# Fitting a minibinder to a strand edge and a hydrophobic surface

An exposed strand offers backbone hydrogen bonds that demand precise alignment, while nonpolar side chains need a partner shaped to shield them from water. This site poses both problems at once. The target is a putative restriction endonuclease domain-containing protein from Nostocales, and the binder has 74 residues, with one strand and two helices.

Target sequence: MEGAPELIAEVAASSVSIDTHEKLKVYRRNQVQEYIVWRFQDGELDWFRLRQGNYILLESNSQGIIKSEVFPGLWLDKQAMLAGKLAKVIEIVQQGLTTVEHQNFVK

Starting binder: QPSYRFEFYLINRLSKEEKKEIRKNAKEVRKRVKKVIKKAEKGELDEEELAFEGFKVVLEYYPVESVEAQEANQ

Co-folded model of the target and the binder:
């Protein structure tokens, strides 16, 4: 696969500290459109979106769901994920896969 | 450094054969996901395992090309 991926997701083990600022600089240079990072030691899960040369945080909606802008239907229940409630997490992804936006994306 | 990294590529960058392979593997992915969920519900995964396996499960369930990268030493 040539070129940088559109989305990168990283999860750091308890003994690892990710320098998010440095990661964002490298990823911005490579035009990575979305960056998800779970710093397990800090209990933080952040979803960044590249907009006009800068990263912004994608926020959960009123239902607690963060939605990818580049990958239609990639939905994450952040609170369920942090709590390890994987059945709920997958249920939300499944709902995202049923959207017209996702169906048009995968055609 | 024990971390995991997943790379996602837009579907329009994939060949017809790569798209076919993703669809062909969907059944096996769902089986693996079901097993991981069952382990989590039984309390067989610690917090760190839940984070790694949970993230992997979400990213595998979404039908795109993903590449997993790990620390060189284990």
């Amino acid at each position: 696969m040539e070129g940088a991926p559109e989305l990168i997701a990283e999860v750091a083990a308890s003994s690892v500290s990710i320098d998010t600022h440095e990661k964002l600089k490298v990823y911005r240079r490579n035009q990575v459109q979305e960056y998800i990072v779970w710093r397990f030691q800090d209990g933080e899960l952040d979803w960044f979106r590249l907009r006009q040369g800068n990263y912004i945080l994608l926020e959960s909606n009123s239902q607690g769901i963060i939605k990818s802008e580049v990958f239609p239907g990639l939905w994450l229940d952040k609170q369920a994920m942090l709590a390890g409630k994987l059945a709920k997490v997958i249920e939300i992804v499944q709902q995202g896969l049923t959207t017209v936006e996702h169906q048009n994306f995968v055609k | 450094q024990p971390s995991y990294r997943f790379e996602f590529y837009l579907i329009n960058r994939l060949s017809k054969e790569e798209k076919k392979e993703i669809r062909k593997n969907a059944k096996e992915v769902r089986k693996r996901v079901k097993k991981v969920i069952k382990k989590a519900e039984k309390g067989e995964l610690d917090e760190e395992e839940l984070a790694f396996e949970g993230f992997k499960v979400v990213l595998e369930y979404y039908p795109v090309e993903s590449v997993e990268a790990q620390e060189a030493n284990q």

All structures here, and all verdicts on whether binding rises, falls or holds, come from computation rather than measurement. Each mutant is made from the parent, the best binder so far, and compared with it.

## 1. L50Y and Q70H

Problem: In the binder's second helix, L50 rests against target G84 and L86, while Q70 has no steady contact. Is predicted binding better or worse after L50Y and Q70H?

Solution: Better, and this mutant becomes the parent. Y50 keeps those contacts, reaches target W38 and hydrogen-bonds to the backbone of target M81. H70 makes no steady contact, so tyrosine's ring and hydroxyl may explain the gain, but neither mutation is tested alone.

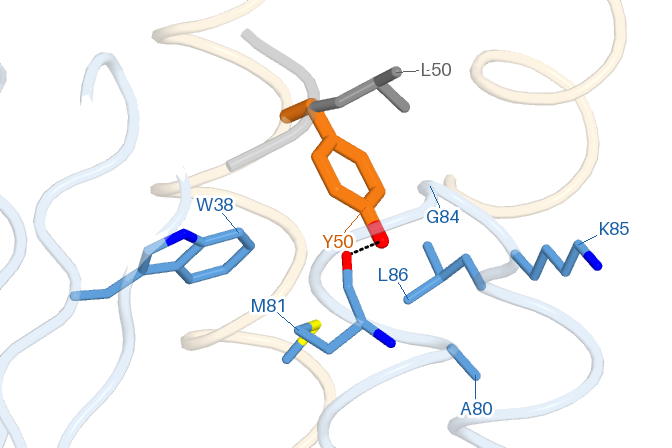
L50Y, with the old side chain gray, the new one orange, and target residues including W38, M81, G84 and L86 blue. In every panel, a dashed line is a polar contact in that particular model; the text counts only contacts that most of the models share.

## 2. E47Q

Problem: E47, in the second helix, touches target F40 and Q41. Does predicted binding go down after E47Q?

Solution: No, it stays about level, and the parent stands. Q47 keeps both contacts and hydrogen-bonds to the backbone of target F40 as the binder shifts. The negative charge seems dispensable.

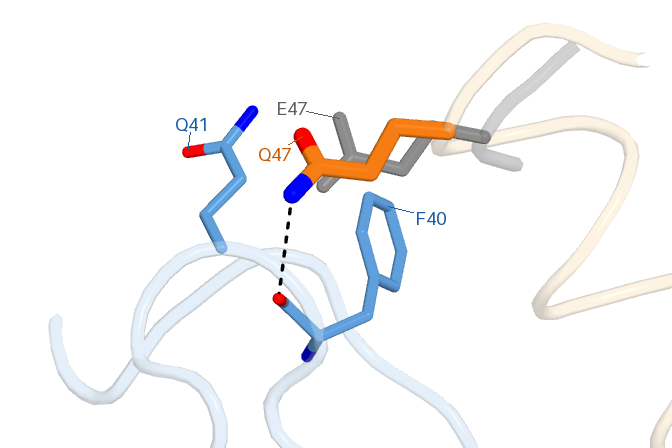
E47Q beside target F40 and Q41.

## 3. I37T

Problem: I37, in the first helix, lies against target L86, A87 and I90. Explain what I37T does to modelled binding.

Solution: It impairs predicted binding. T37 has no lasting contact, probably because threonine is too small and polar for this hydrophobic patch.

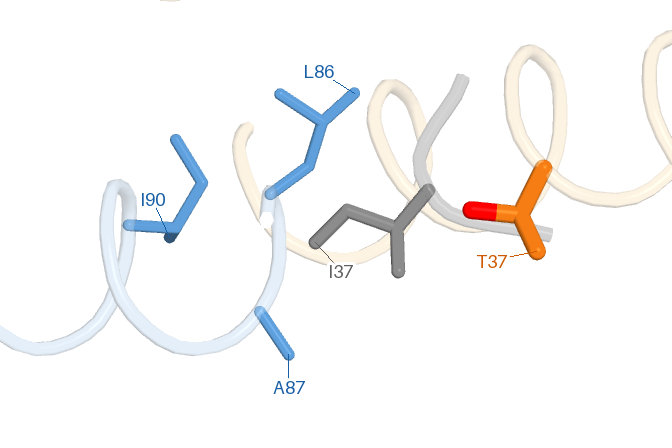
I37T with target L86, A87 and I90.

## 4. Y4E and F8I

Problem: On the binder's strand, Y4 touches target E10, A12, D19 and K23, while F8 packs against target A9 and pairs with its backbone. Would Y4E with F8I be expected to lose grip?

Solution: Yes, the predicted grip loosens. E4 only grazes target V11, and I8 keeps the backbone bond without the packing. Losing either aromatic ring could be responsible.

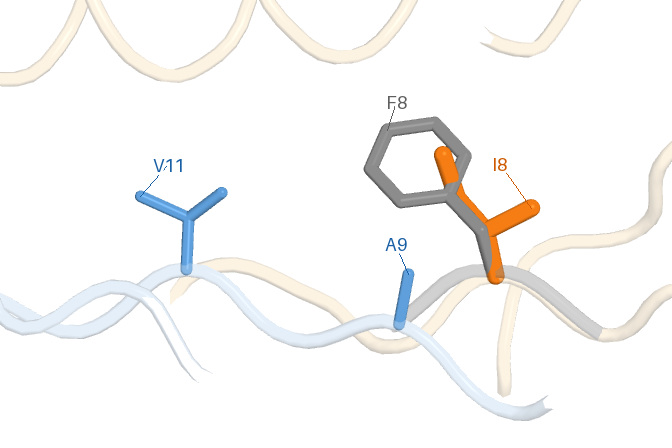
F8I with target A9 and V11.

## 5. Y61H

Problem: Y61, in the second helix, meets target V93 and L97 and hydrogen-bonds to Q94. True or false: Y61H would cost some predicted binding.

Solution: True, and the computed loss is large. H61 still bonds to target Q94 but packs against I90 instead, and the binder shifts. The hydrogen bond alone apparently cannot stand in for tyrosine's fit.

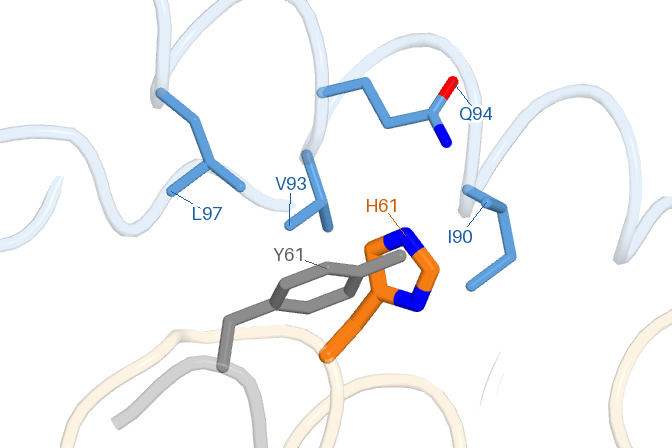
Y61H among target I90, V93, Q94 and L97.

## 6. A51P

Problem: A51, in the second helix, sits against target W38 and F40. Should the binder bind better or worse after A51P?

Solution: Far worse, by prediction. The mutant cannot be placed reliably on the target, so its contacts are unknown. Proline lacks a backbone amide hydrogen and probably disturbs the helix.

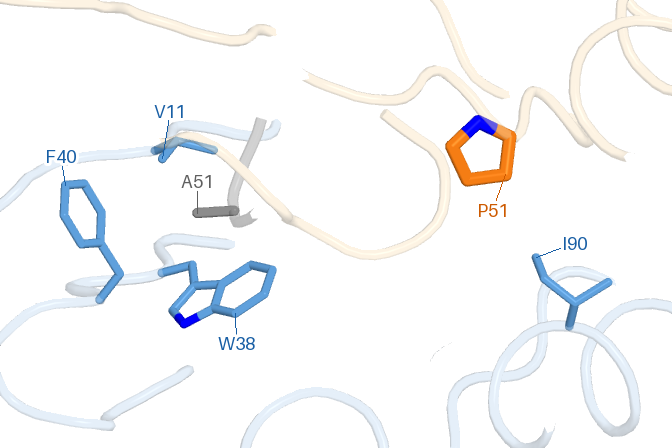
A51P laid onto the parent's pose, with target V11, W38, F40 and I90.

## 7. A51W and Y61Q

Problem: Binder A51 touches target W38 and F40, and binder Y61 meets target V93, Q94 and L97. After A51W with Y61Q, does computed binding fall?

Solution: No, it stays roughly level, and the parent is kept. W51 packs against the same aromatic pair, while Q61 only brushes target L74, V93 and L97. Position 51 evidently has room for bulk, though a gain there could be masking a loss at 61.

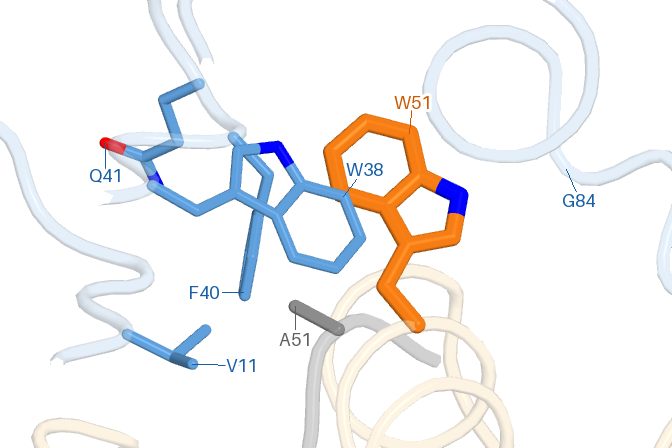
A51W near target V11, W38, F40, Q41 and G84.

## 8. E41L

Problem: E41, in the first helix, just grazes target A87. What does E41L do to binding in the model?

Solution: It weakens predicted binding. L41 reaches target W38, G84 and L86, but with the binder in a different pose. Leucine may compete for the patch that binder Y50 covers in the parent.

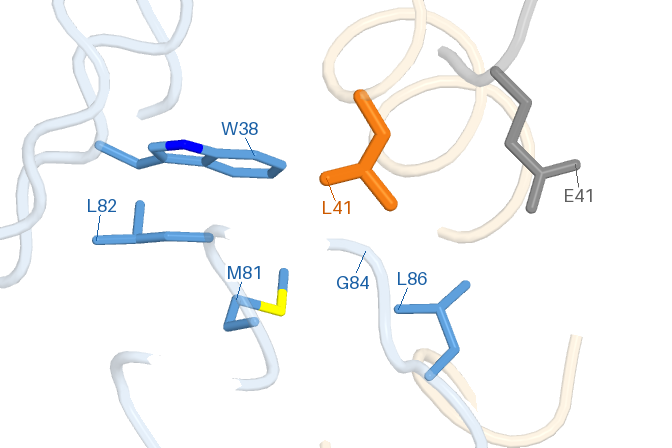
E41L with the binders overlaid, near target W38, G84 and L86.

## 9. F8L

Problem: F8, on the strand, has packing and backbone pairing with target A9. If F8L were made, would its modelled grip loosen?

Solution: No, it is predicted to tighten greatly, and this mutant becomes the parent. L8 pairs with the backbone of target E6 and L7 and packs against L7 and F71. The strand changes register, with binder Y4 replacing F6 opposite target V11. Leucine's shape may favor this alignment; isoleucine, which branches nearer the backbone, stays opposite target A9 in mutant 4.

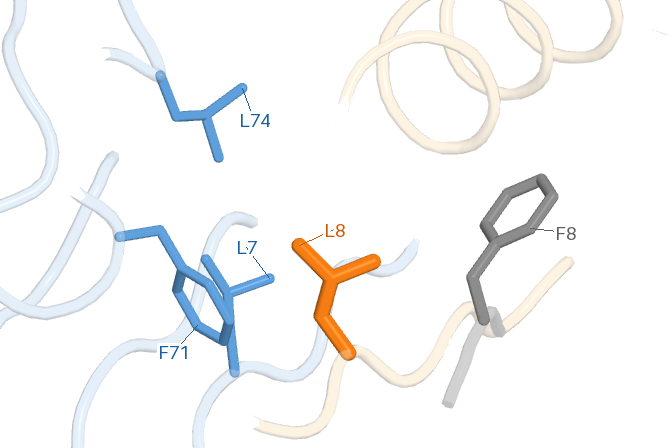
F8L with the binders overlaid, near target L7, F71 and L74.

## 10. F6M

Problem: Strand residue F6 now rests on target A9 and pairs with its backbone. True or false: F6M would sacrifice predicted binding.

Solution: True, a great deal of it. M6 pairs with target V11 instead, and binder E7 moves near the like-charged target E10. The phenyl ring probably helps hold the parent's register.

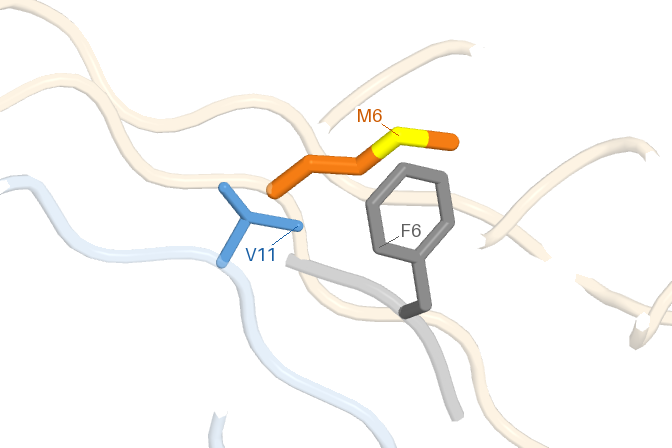
F6M with the binders overlaid, beside target V11.

## 11. Q1G

Problem: Q1, at the binder's tip, lightly touches target S17. Is binding expected to be better or worse after Q1G?

Solution: Worse, according to the prediction. G1 has no steady contact, and binder F6 loses its packing against target A9. So faint an original contact does not readily explain the result.

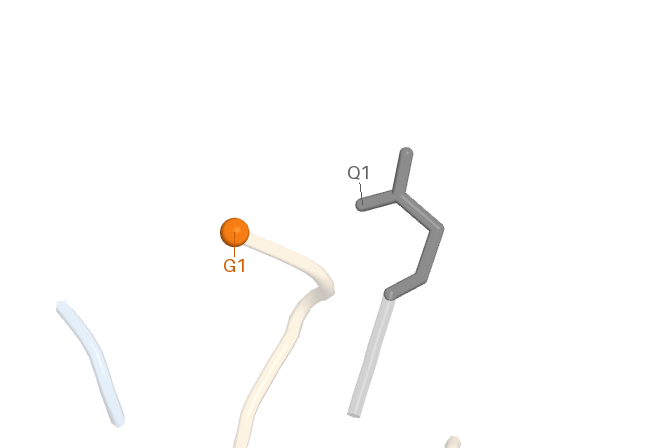
Q1G with the binders overlaid and no target residue close enough to draw.

## 12. S3V and S66T

Problem: Loop residue S3 skims target V11 and A12, and S66 in the second helix skims target H102, F105 and V106. Does predicted binding drop after S3V with S66T?

Solution: Yes, sharply. V3 packs against target E10 and I18, T66 has no lasting contact, and binder A69 leaves target V106. Either branched side chain might disturb the fit, but their effects cannot be separated.

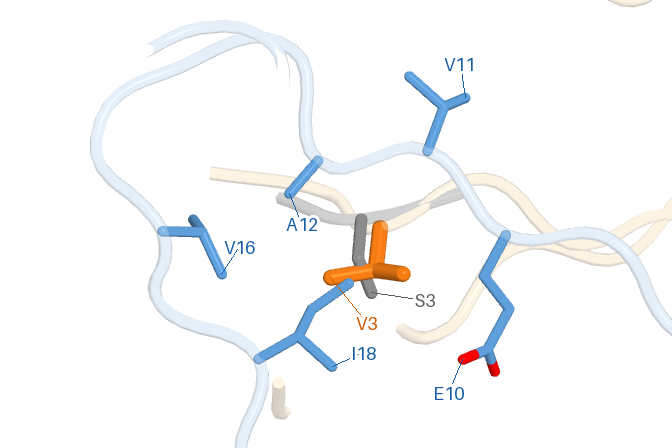
S3V with target E10, V11, A12, V16 and I18.

## 13. Y4H and L8F

Problem: On the strand, Y4 pairs with target V11, while L8 pairs with target E6 and L7 and touches F71. Explain the expected effect of Y4H with L8F.

Solution: Together they impair predicted binding. H4 loses steady contact, and F8 returns to target A9. The old register reappears, consistent with leucine setting the alignment, though Y4H may share the blame.

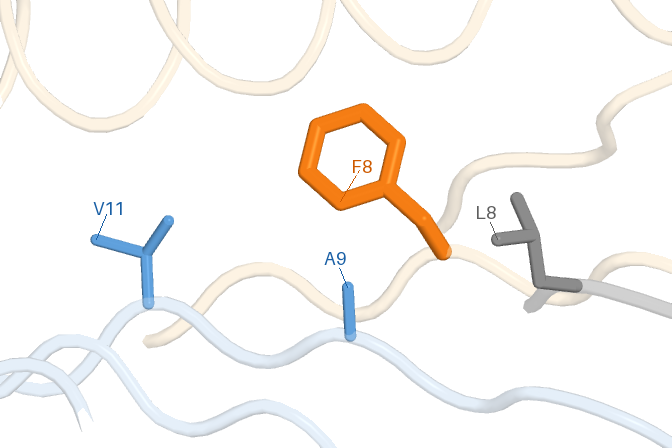
L8F with the binders overlaid, near target A9 and V11.

## 14. E18T and E41Q

Problem: In the first helix, E18 just reaches target M1, and E41 grazes target A87. Would E18T with E41Q be expected to lose grip?

Solution: Yes, the modelled grip loosens greatly. Neither new residue holds a contact, and binder R13 leaves target M1. The contacts offer no clear reason for so large a loss.

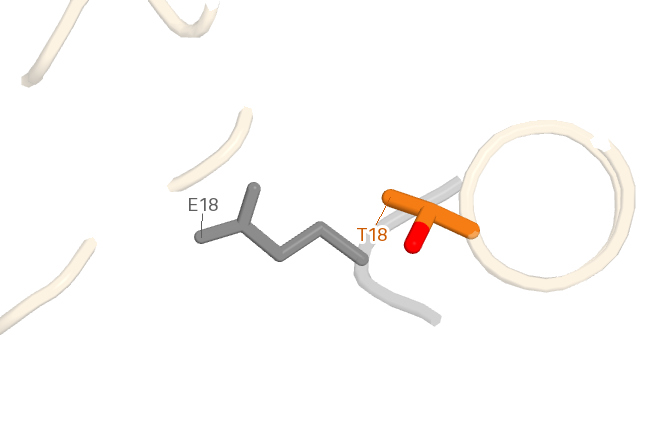
E18T with the binders overlaid and no target residue within drawing range.

## 15. L10H and R13S

Problem: In the loop after the strand, L10 touches target E6, V70, F71 and F105, and its backbone bonds to E6. Binder R13 rests against target M1, forms a salt bridge with E6 and hydrogen-bonds to the backbone of E2, G3 and A4. True or false: L10H with R13S would cost predicted binding.

Solution: True, the computed loss is large. H10 retains only packing with target E6 and F105, and S13 has no steady contact. Both reduced hydrophobic cover and the missing polar network could contribute.

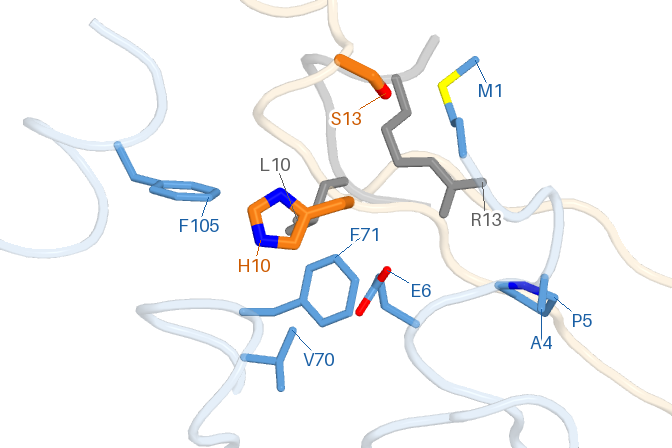
L10H and R13S with target M1, A4, P5, E6, V70, F71 and F105.

## 16. R5Y

Problem: Strand residue R5 lies across target I8 and E10 and hydrogen-bonds to Y27. Would R5Y be predicted to bind better or worse?

Solution: Far worse. Y5 trades those partners for target A12. A rigid, neutral ring probably suits the surroundings of target E10 less well than flexible, positive arginine.

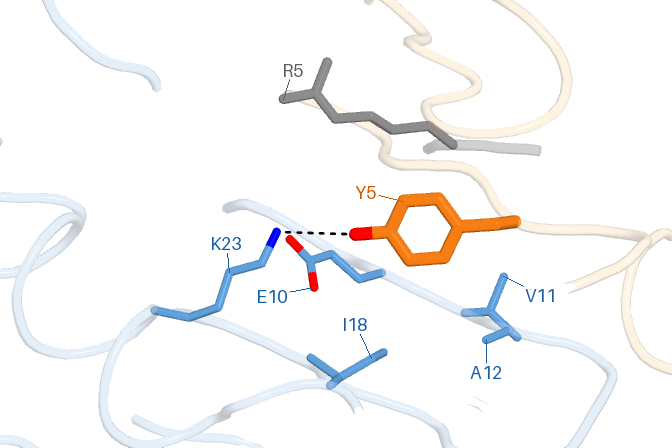
R5Y with the binders overlaid, near target E10, V11, A12, I18 and K23.

## 17. Q1S and V57F

Problem: Terminal Q1 brushes target S17, and V57 in the second helix touches target L86. After Q1S with V57F, does computed binding go down?

Solution: No, it holds about level, and the parent stays. S1 still brushes target S17, while F57 covers target L86 and I90. The larger side chain seems to fit, with no net benefit from the pair.

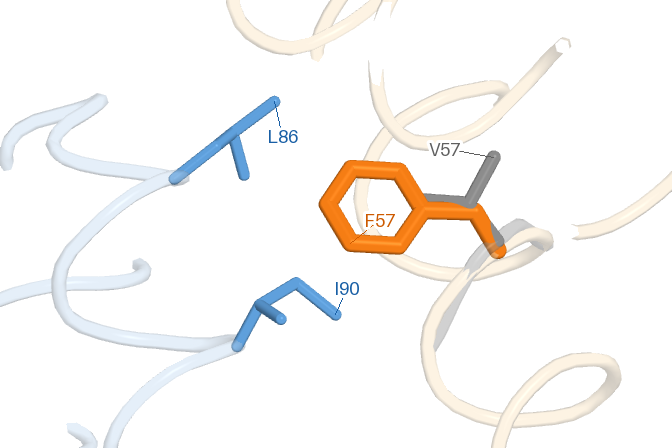
V57F beside target L86 and I90.

## 18. R13A

Problem: Loop residue R13 engages target M1 through A4 and forms a salt bridge with E6. Explain what R13A alone does to modelled binding.

Solution: It severely impairs predicted binding. Binder A13 makes no lasting contact. This mutation isolates the arginine, whose reach, charge and hydrogen-bond donors likely secure the target's N-terminal segment.

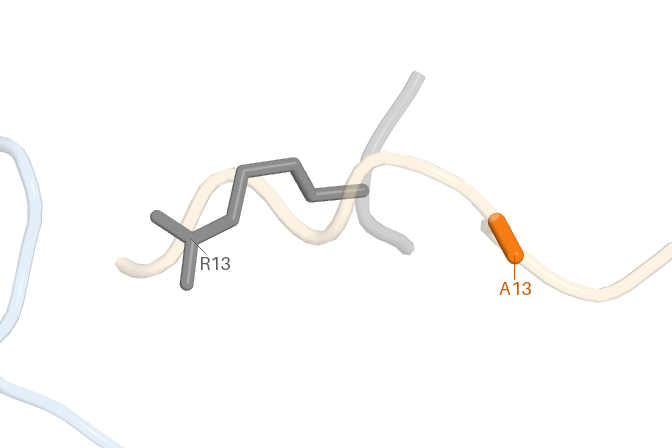
R13A with the binders overlaid and no target residue near enough to show.

## 19. R5V

Problem: On the strand, R5 contacts target I8, E10 and Y27. If R5V were made, would it be expected to lose grip?

Solution: Yes, its predicted grip loosens. V5 touches only target E10. As with tyrosine, arginine's reach and charge are probably missed. The bond to target Y27 is unlikely to be the whole reason, since mutant 17 loses it without a net cost.

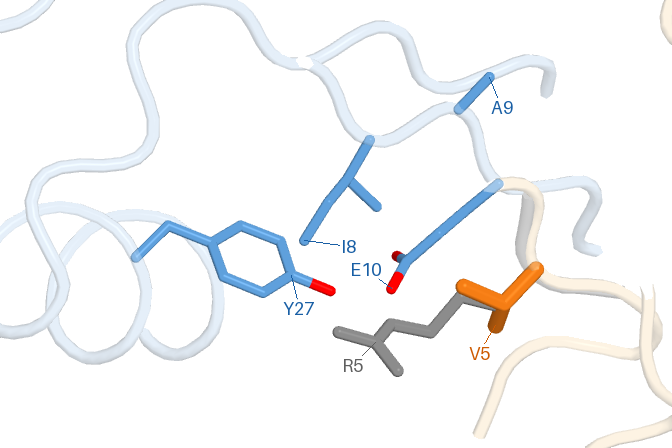
R5V with target I8, A9, E10 and Y27.

## What the target wants

The best design is mutant 9, which carries F8L, L50Y and Q70H. It is predicted to bind far better than the starting binder, with a confidently modelled interface.

Final binder: QPSYRFELYLINRLSKEEKKEIRKNAKEVRKRVKKVIKKAEKGELDEEEYAFEGFKVVLEYYPVESVEAHEANQ

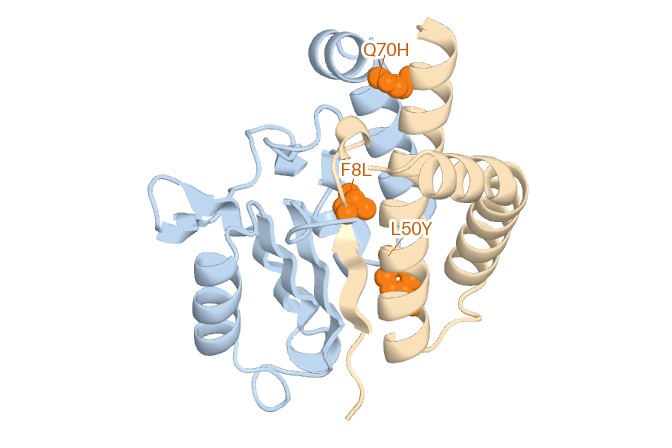
The final complex, with the target pale blue, the binder pale orange, and the side chains changed by F8L, L50Y and Q70H as orange spheres.

Along the strand, the predictions favor binder Y4, F6 and L8 pairing with the target's backbone from V11 back to E6, with an aromatic ring at 6 and leucine at 8. They favor arginine at binder position 5, beside target E10, and at 13, beside target E6 and the N-terminal backbone. Nearby, binder L10 provides nonpolar cover for target V70, F71 and F105.

On the helices, they favor hydrophobic I37 against target L86, A87 and I90, and tyrosines that both pack and hydrogen-bond at 61 and probably 50. Binder F55 and Y62 also make broad aromatic contacts, though neither is varied. Binder position 47 accepts glutamine, and 51 and 57 accept large rings in the combinations tried.

The predictions argue against proline at binder position 51, threonine at 37, histidine at 61, leucine at 41, replacing R5 or R13, and mutations that return the strand to its earlier register.